# Mutating a minibinder against molybdopterin synthase

The target is the catalytic subunit of molybdopterin synthase.

Target sequence: MEVLIKIKDTITVQEALDFIHTPECGGEVIFAGTVRNHTKQQPVTKLFYECYEEMALLEMHKIAQQVQEKWDVKKLAMLHAIGDKYPGELAVVIAVSSAHRGIAFDACEYTIDTLKETVPIWKKEFFDVEI

Starting binder sequence: GIRRKIVSLDPTLKRGKKKSSLSVLVVVDYPSSASKEKVDELERKMVEEVDKALEEFLKKFFQ

Predicted complex (target, then binder):
Amino acid sequence: MEVLIKIKDTITVQEALDFIHTPECGGEVIFAGTVRNHTKQQPVTKLFYECYEEMALLEMHKIAQQVQEKWDVKKLAMLHAIGDKYPGELAVVIAVSSAHRGIAFDACEYTIDTLKETVPIWKKEFFDVEI
Amino acid sequence: GIRRKIVSLDPTLKRGKKKSSLSVLVVVDYPSSASKEKVDELERKMVEEVDKALEEFLKKFFQ
């Protein structure tokens, strides 16, 4: 299994797609997590993503090992943004390629669920409203 | 008028059987007439308090 793992200010779906695309695979699944313009009905001004980078990369590589053990995935990409993010911007991209779509869906869901649970990447939410 | 600035942070971390959460909410009301410079300074102070709480949480979690 080939793996692309990056934590950086700007991420794109195209970078993940370019990595996972291969003629041996007929199943490609992409999850794109974006910044919403509200949380619990309050408008969000911005988010700020931060991490323990060394530990975050270590945990993301552990997720990749778990995926490789569970499924015959050919390529896996995990891209996470850091810093200031505004409504509509990308926060995370998970991309998976496999022979057929069933494995790609399962591995993609596992990857994003496990990332949110175990990887030390957090967001501060900022609000500023008239009262 | 009056404006309300909020900074919030809600990490949940799991490692093996260990699972912990933190919820930090800093709320400050300030006059709409406040200068941008003063509002930016206020935000920095609010973020500093959030970061102190987060740092203590992480020390305990990864202990």
């Amino acid at each position: 299994m080939e793996v692309l793992i990056k934590i950086k200010d700007t991420i794109t779906v195209q970078e993940a797609l370019d990595f996972i695309h291969t003629p041996e695979c007929g199943g490609e699944v992409i999850f794109a997590g974006t910044v919403r313009n509200h949380t619990k009905q309050q408008p969000v001004t911005k988010l700020f993503y931060e991490c323990y980078e060394e530990m975050a990369l270590l945990e993301m590589h552990k997720i990749a090992q778990q995926v490789q053990e569970k499924w015959d995935v050919k390529k896996l990409a995990m891209l996470h943004a850091i810093g200031d993010k505004y409504p509509g911007e990308l926060a995370v991209v998970i991309a998976v390629s496999s022979a057929h779509r069933g494995i790609a869906f399962d591995a993609c869901e596992y990857t994003i669920d496990t990332l949110k649970e175990t990887v030390p990447i957090w967001k501060k939410e900022f609000f500023d409203v008239e009262i | 008028g009056i404006r309300r600035k909020i900074v919030s942070l809600d990490p949940t971390l799991k490692r093996g059987k260990k699972k912990s959460s933190l919820s930090v909410l800093v709320v400050v009301d300030y006059p709409s007439s406040a200068s941008k410079e003063k509002v930016d300074e206020l935000e920095r102070k609010m973020v500093e308090e959030v970061d102190k709480a987060l740092e203590e949480f992480l020390k305990k979690f990864f202990q």

Every structure and binding outcome described here is computed rather than measured.

## Step 1: I2V and R4K

On the binder's first strand, I2 and R4 form backbone hydrogen bonds with target I131 and V129, respectively, and both rest against I131. Changing them to valine and lysine is expected to hurt binding badly.

The variant has no reliable predicted placement on the target. The original side chains may help hold the strands together, but the two mutations' effects cannot be separated.

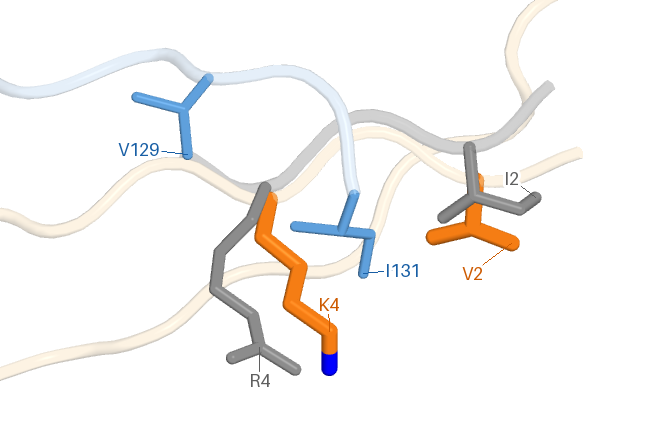
I2V and R4K overlaid on the earlier pose near target V129 and I131, with old side chains gray, new ones orange and target residues blue. Only one of the repeated predictions is pictured each time, with dashes for its possible hydrogen bonds; the text goes by what most predictions agree on, which may be fewer bonds.

## Step 2: Y30K and L58D

Back on the starting design, Y30 in the second strand touches and hydrogen-bonds to target D128, while L58 in the helix lies against target W122. This pair of mutations is expected to hurt severely.

No dependable complex emerges. Lysine could in principle pair with D128, whereas aspartate is a poor partner for a tryptophan ring, though either change could be responsible.

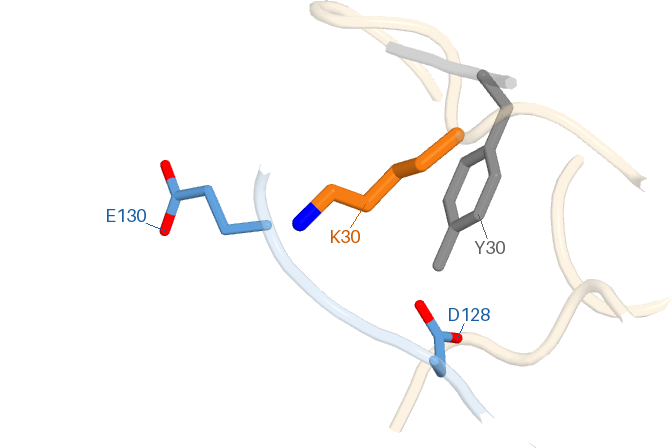
Y30K overlaid on the earlier pose, beside target D128 and E130.

## Step 3: D51E

The binder's helix residue D51 makes a salt bridge with target K124, close to the like charge of target E50. Lengthening it to glutamate is expected to hurt a great deal.

The binding geometry becomes uncertain. Since the charge is unchanged, its exact placement between these neighbors probably matters.

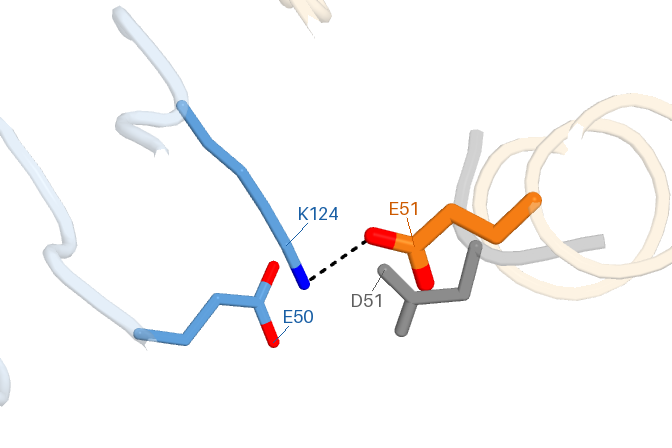
D51E with target E50 and K124.

## Step 4: L13K

L13, on the binder's first strand, nestles against target P120 and W122. Lysine here is expected to hurt substantially.

The prediction cannot place this variant with confidence. A plausible reason is that lysine fits these rings less well and brings a charge to a largely nonpolar surface.

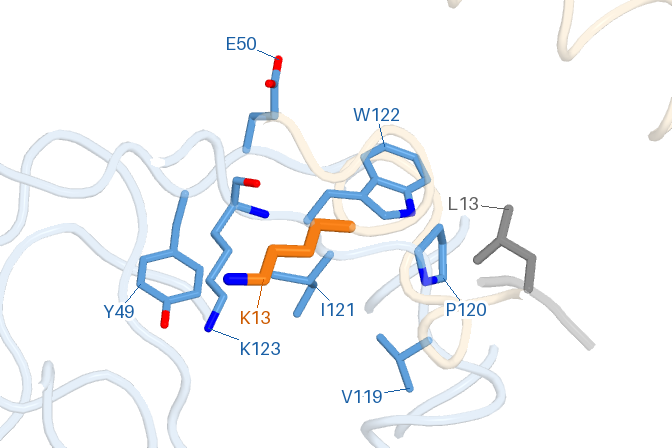
L13K superimposed on the earlier pose, near target P120, I121 and W122.

## Step 5: L13I

The same binder leucine, lying against target P120 and W122, now becomes isoleucine. Relative to the starting design, this is expected to hurt sharply.

Isoleucine only grazes target E117, T118 and P120, and the W122 contact is gone. Together with the lysine result, this suggests that the site depends on leucine's shape, and that being hydrophobic is not enough.

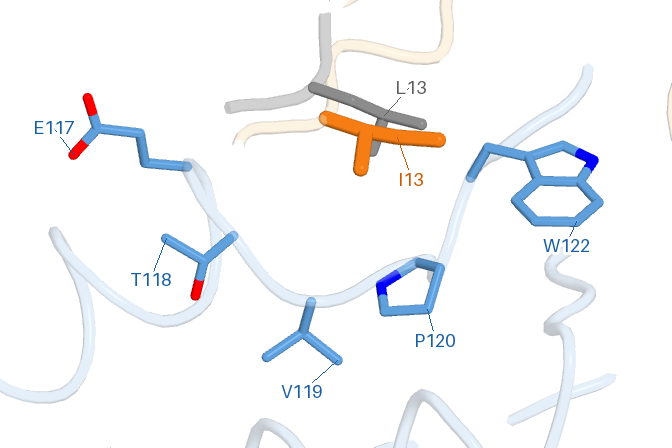
L13I among target E117, T118, P120 and W122.

## Step 6: I2N and T12Y

In the binder's first strand, I2 meets target I131 through both backbone bonding and packing, while T12 just brushes target E117. Mutating them to asparagine and tyrosine is expected to hurt greatly.

There is no trustworthy model of the new contacts. Asparagine may weaken nonpolar packing and tyrosine may crowd the interface, but neither is tested alone.

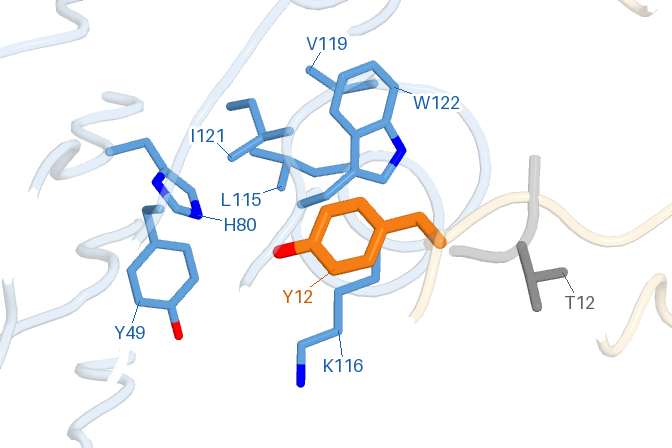
T12Y overlaid on the earlier pose, near target Y49, K116, V119 and W122.

## Step 7: V7F

V7 sits on the binder's first strand against target F126. Swapping it for phenylalanine is expected to hurt considerably.

The variant finds no convincing bound arrangement. Aromatic rings can stack favorably, but this one may be too bulky or rigid for the available space.

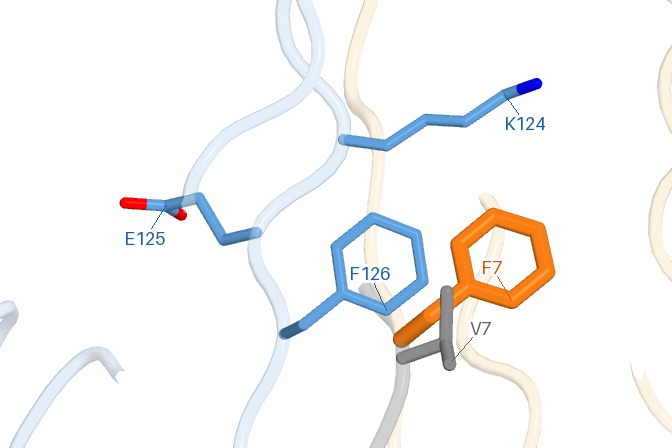
V7F alongside target K124, E125 and F126.

## Step 8: S8Y and Y30H

S8, on the binder's first strand, shares a backbone hydrogen bond with target E125. Y30, on the second, contacts and hydrogen-bonds to target D128. Together, the mutations are expected to hurt badly.

With the pose unresolved, the cause is unclear. Tyrosine might crowd the paired strands, or the shorter histidine might fail to reach D128.

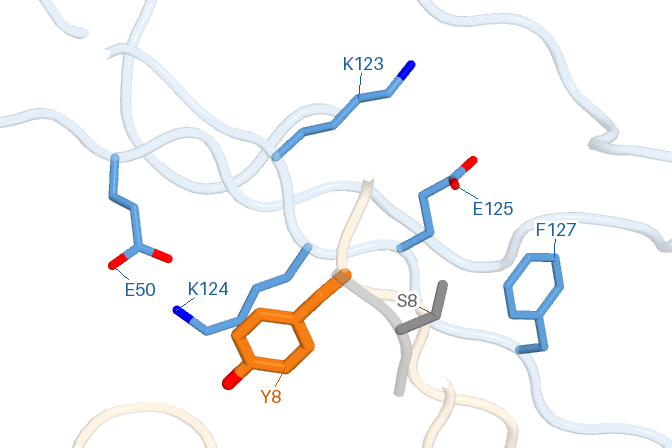
S8Y placed on the earlier pose, near target K123, E125 and F127.

## Step 9: L54D

From the binder's helix, L54 presses against target W122. An aspartate in its place is expected to hurt severely.

No reliable interface is predicted. Burying a carboxylate against tryptophan would strip away its water without offering a countercharge, which likely explains the loss.

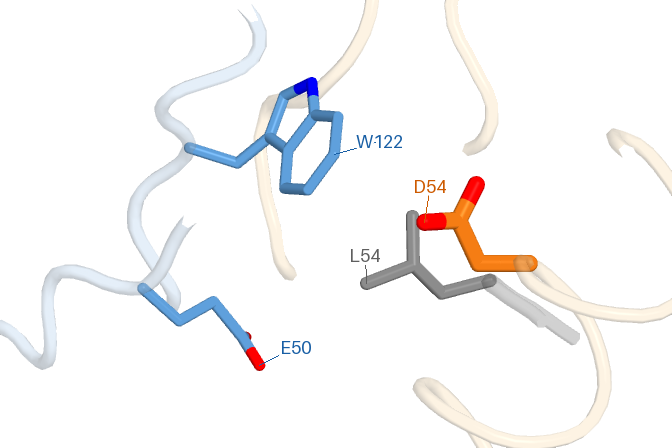
L54D overlaid on the earlier pose, with target E50 and W122.

## Step 10: V7L

Binder V7, the first-strand neighbor of target F126, changes to leucine. This is expected to help, and the variant replaces the starting design as the best design so far.

L7 keeps the F126 contact and also reaches target K124, while binder V50 loses its contact with that lysine. Leucine seems to add useful reach without the rigid bulk of phenylalanine.

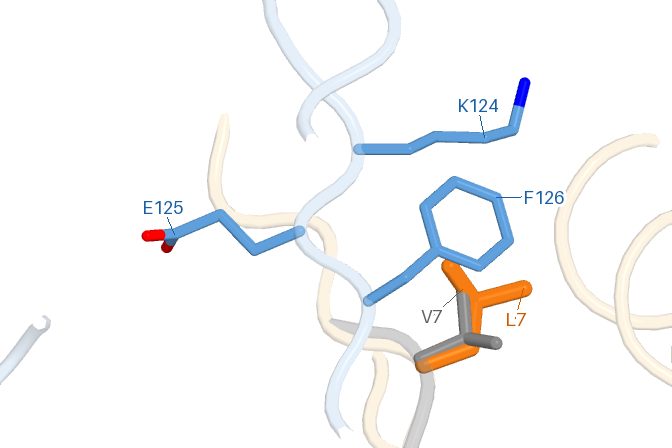
V7L alongside target K124, E125 and F126.

## Step 11: D51Q

With V7L carried forward, glutamine replaces binder D51, the helix residue that pairs with target K124 near target E50. The change is expected to hurt heavily.

The binder's placement is again uncertain. Glutamine would relieve repulsion from E50 but give up the salt bridge. Both it and glutamate are longer than aspartate, so length may matter as much as charge.

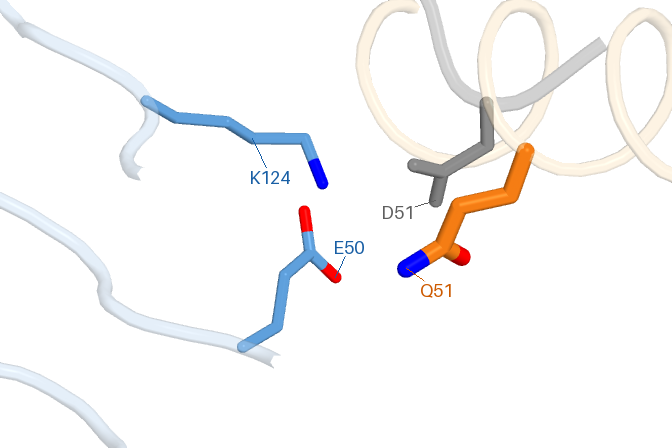
D51Q superimposed on the earlier pose, with target E50 and K124.

## Step 12: R3E

R3, on the binder's first strand, forms a salt bridge with target D128, hydrogen-bonds to its backbone and leans on target E130. Reversing the charge is expected to hurt a great deal.

The prediction settles on no credible complex. Glutamate would face acidic neighbors, probably turning attraction into repulsion.

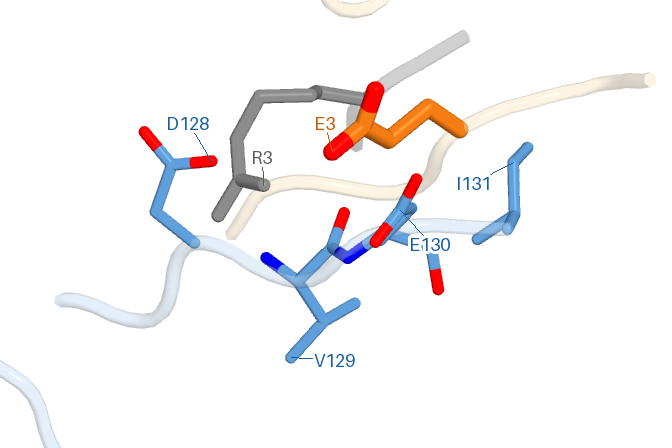
R3E overlaid on the earlier pose, beside target D128, V129, E130 and I131.

## Step 13: L9K

The binder's L9 contacts target W122 from the first strand. Replacing it with lysine is expected to hurt substantially.

The new contacts cannot be modelled reliably. Lysine can interact well with aromatic rings, but the cost of burying its charge may dominate here.

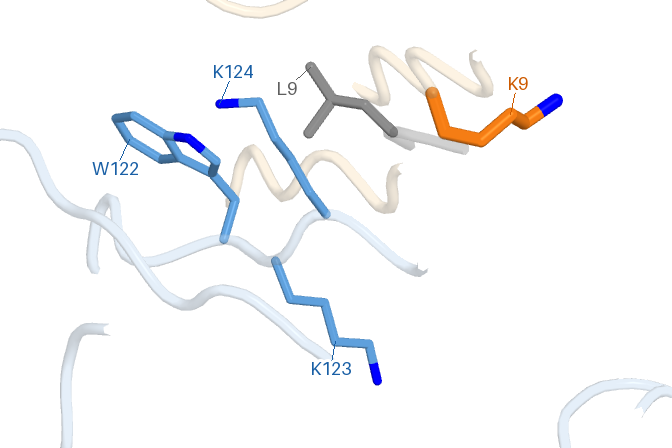
L9K placed on the earlier pose, near target W122, K123 and K124.

## Step 14: L54M and F62Y

Both positions lie in the binder's helix, where L54 touches target W122 and F62 touches target Y52 and M55. The pair is expected to help, and joins V7L in the best design so far.

M54 stays against W122, preserving the nonpolar character that aspartate removes. Y62 retains Y52 and M55 and adds target P120, while binder P11 eases away from W122. Methionine's flexibility or tyrosine's extra reach could explain the gain, so neither gets sole credit.

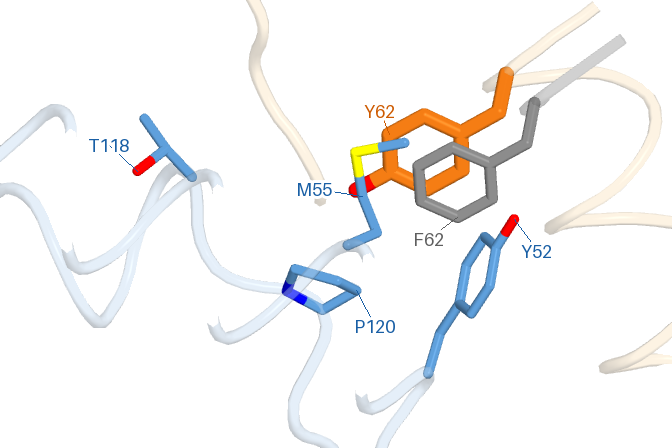
F62Y with target Y52, M55, T118 and P120.

## Step 15: E43W

E43, in the binder's helix, rests against target F126. Tryptophan here is expected to hurt greatly compared with the best design so far.

W43 still contacts F126. Elsewhere, binder L9 gains contact with target K124, and binder D10 and R15 no longer sit near the like charges of target E125 and K62. However, binder Y30 loses its hydrogen bond to target D128. The large ring may shift the interface, but these mixed changes do not explain so large a loss.

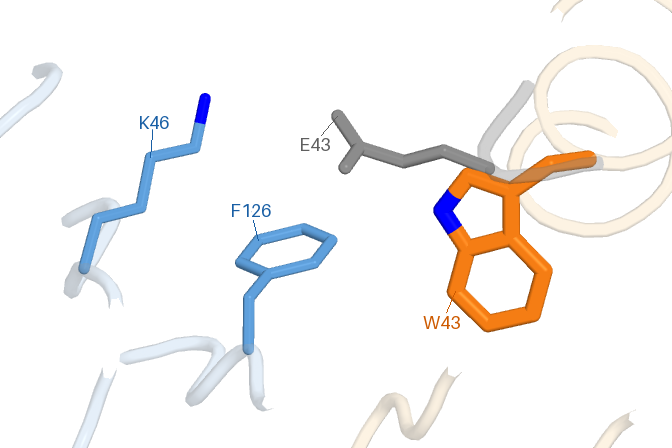
E43W beside target K46 and F126.

## Step 16: K5F

K5, on the binder's first strand, makes a salt bridge with target D128. Phenylalanine is expected to leave binding about the same, so the lysine stays.

F5 lies against target F126 and D128, and binder D10 is no longer close to the like charge of target E125. These changes may roughly offset the lost salt bridge.

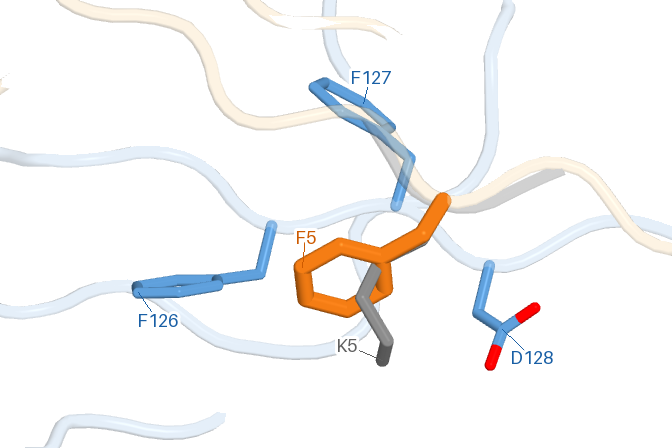
K5F with target F126, F127 and D128.

## Step 17: P11L

In the best design so far, P11 on the first strand only skims target W122. Changing it to leucine is expected to help, and the mutation is kept.

L11 sits against W122, plausibly improving nonpolar coverage of the ring. Binder D10 also loses its proximity to target E125, but that happens with K5F too without a net gain, making packing the likelier explanation.

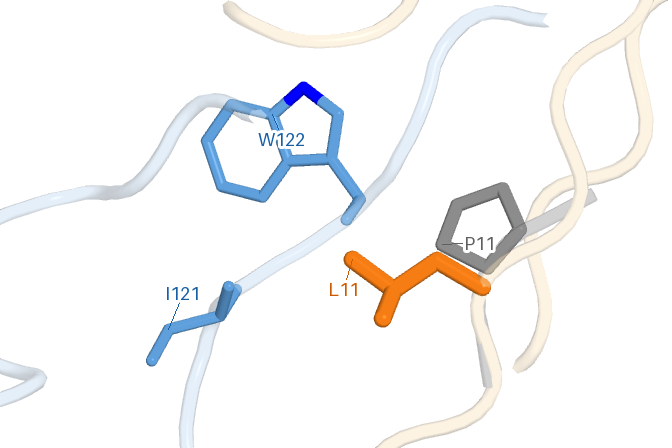
P11L next to target I121 and W122.

## The final design: V7L, P11L, L54M and F62Y

The best design overall carries these four mutations. It is predicted to bind far better than the start, with a confidently modelled interface.

Final binder sequence: GIRRKILSLDLTLKRGKKKSSLSVLVVVDYPSSASKEKVDELERKMVEEVDKAMEEFLKKFYQ

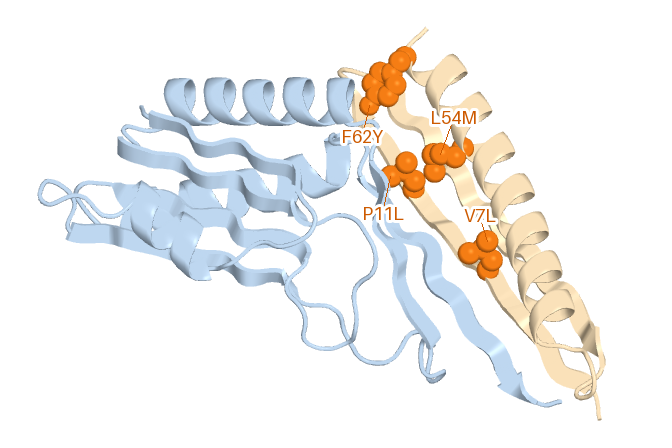
The final complex, with the target pale blue, the binder pale orange and the side chains changed by V7L, P11L, L54M and F62Y as orange spheres.

## What this target wants from a binder

The predictions favor a binder strand that pairs with the target's strand, with backbone hydrogen bonds from binder I2, R4, I6 and S8 to target I131, V129, F127 and E125.

They also favor nonpolar side chains around target W122, supplied by binder L9, L11, M54 and L58. Nearby, binder L13 covers target P120, and an aromatic residue at binder position 62 meets target Y52 and M55. Leucine at binder position 7 spans target K124 and F126.

Among polar contacts, the favored design keeps binder R3 and Y30 on target D128, and the short, acidic binder D51 on target K124. Binder position 5 is more forgiving, accepting lysine or phenylalanine.

The predictions argue against putting charge at binder positions 9, 13 or 54, an acid at 3, a longer side chain at 51, or a large ring at 7 or 43. Even isoleucine for leucine at 13 is disfavored, so side chains appear to need the right shape as well as suitable chemistry.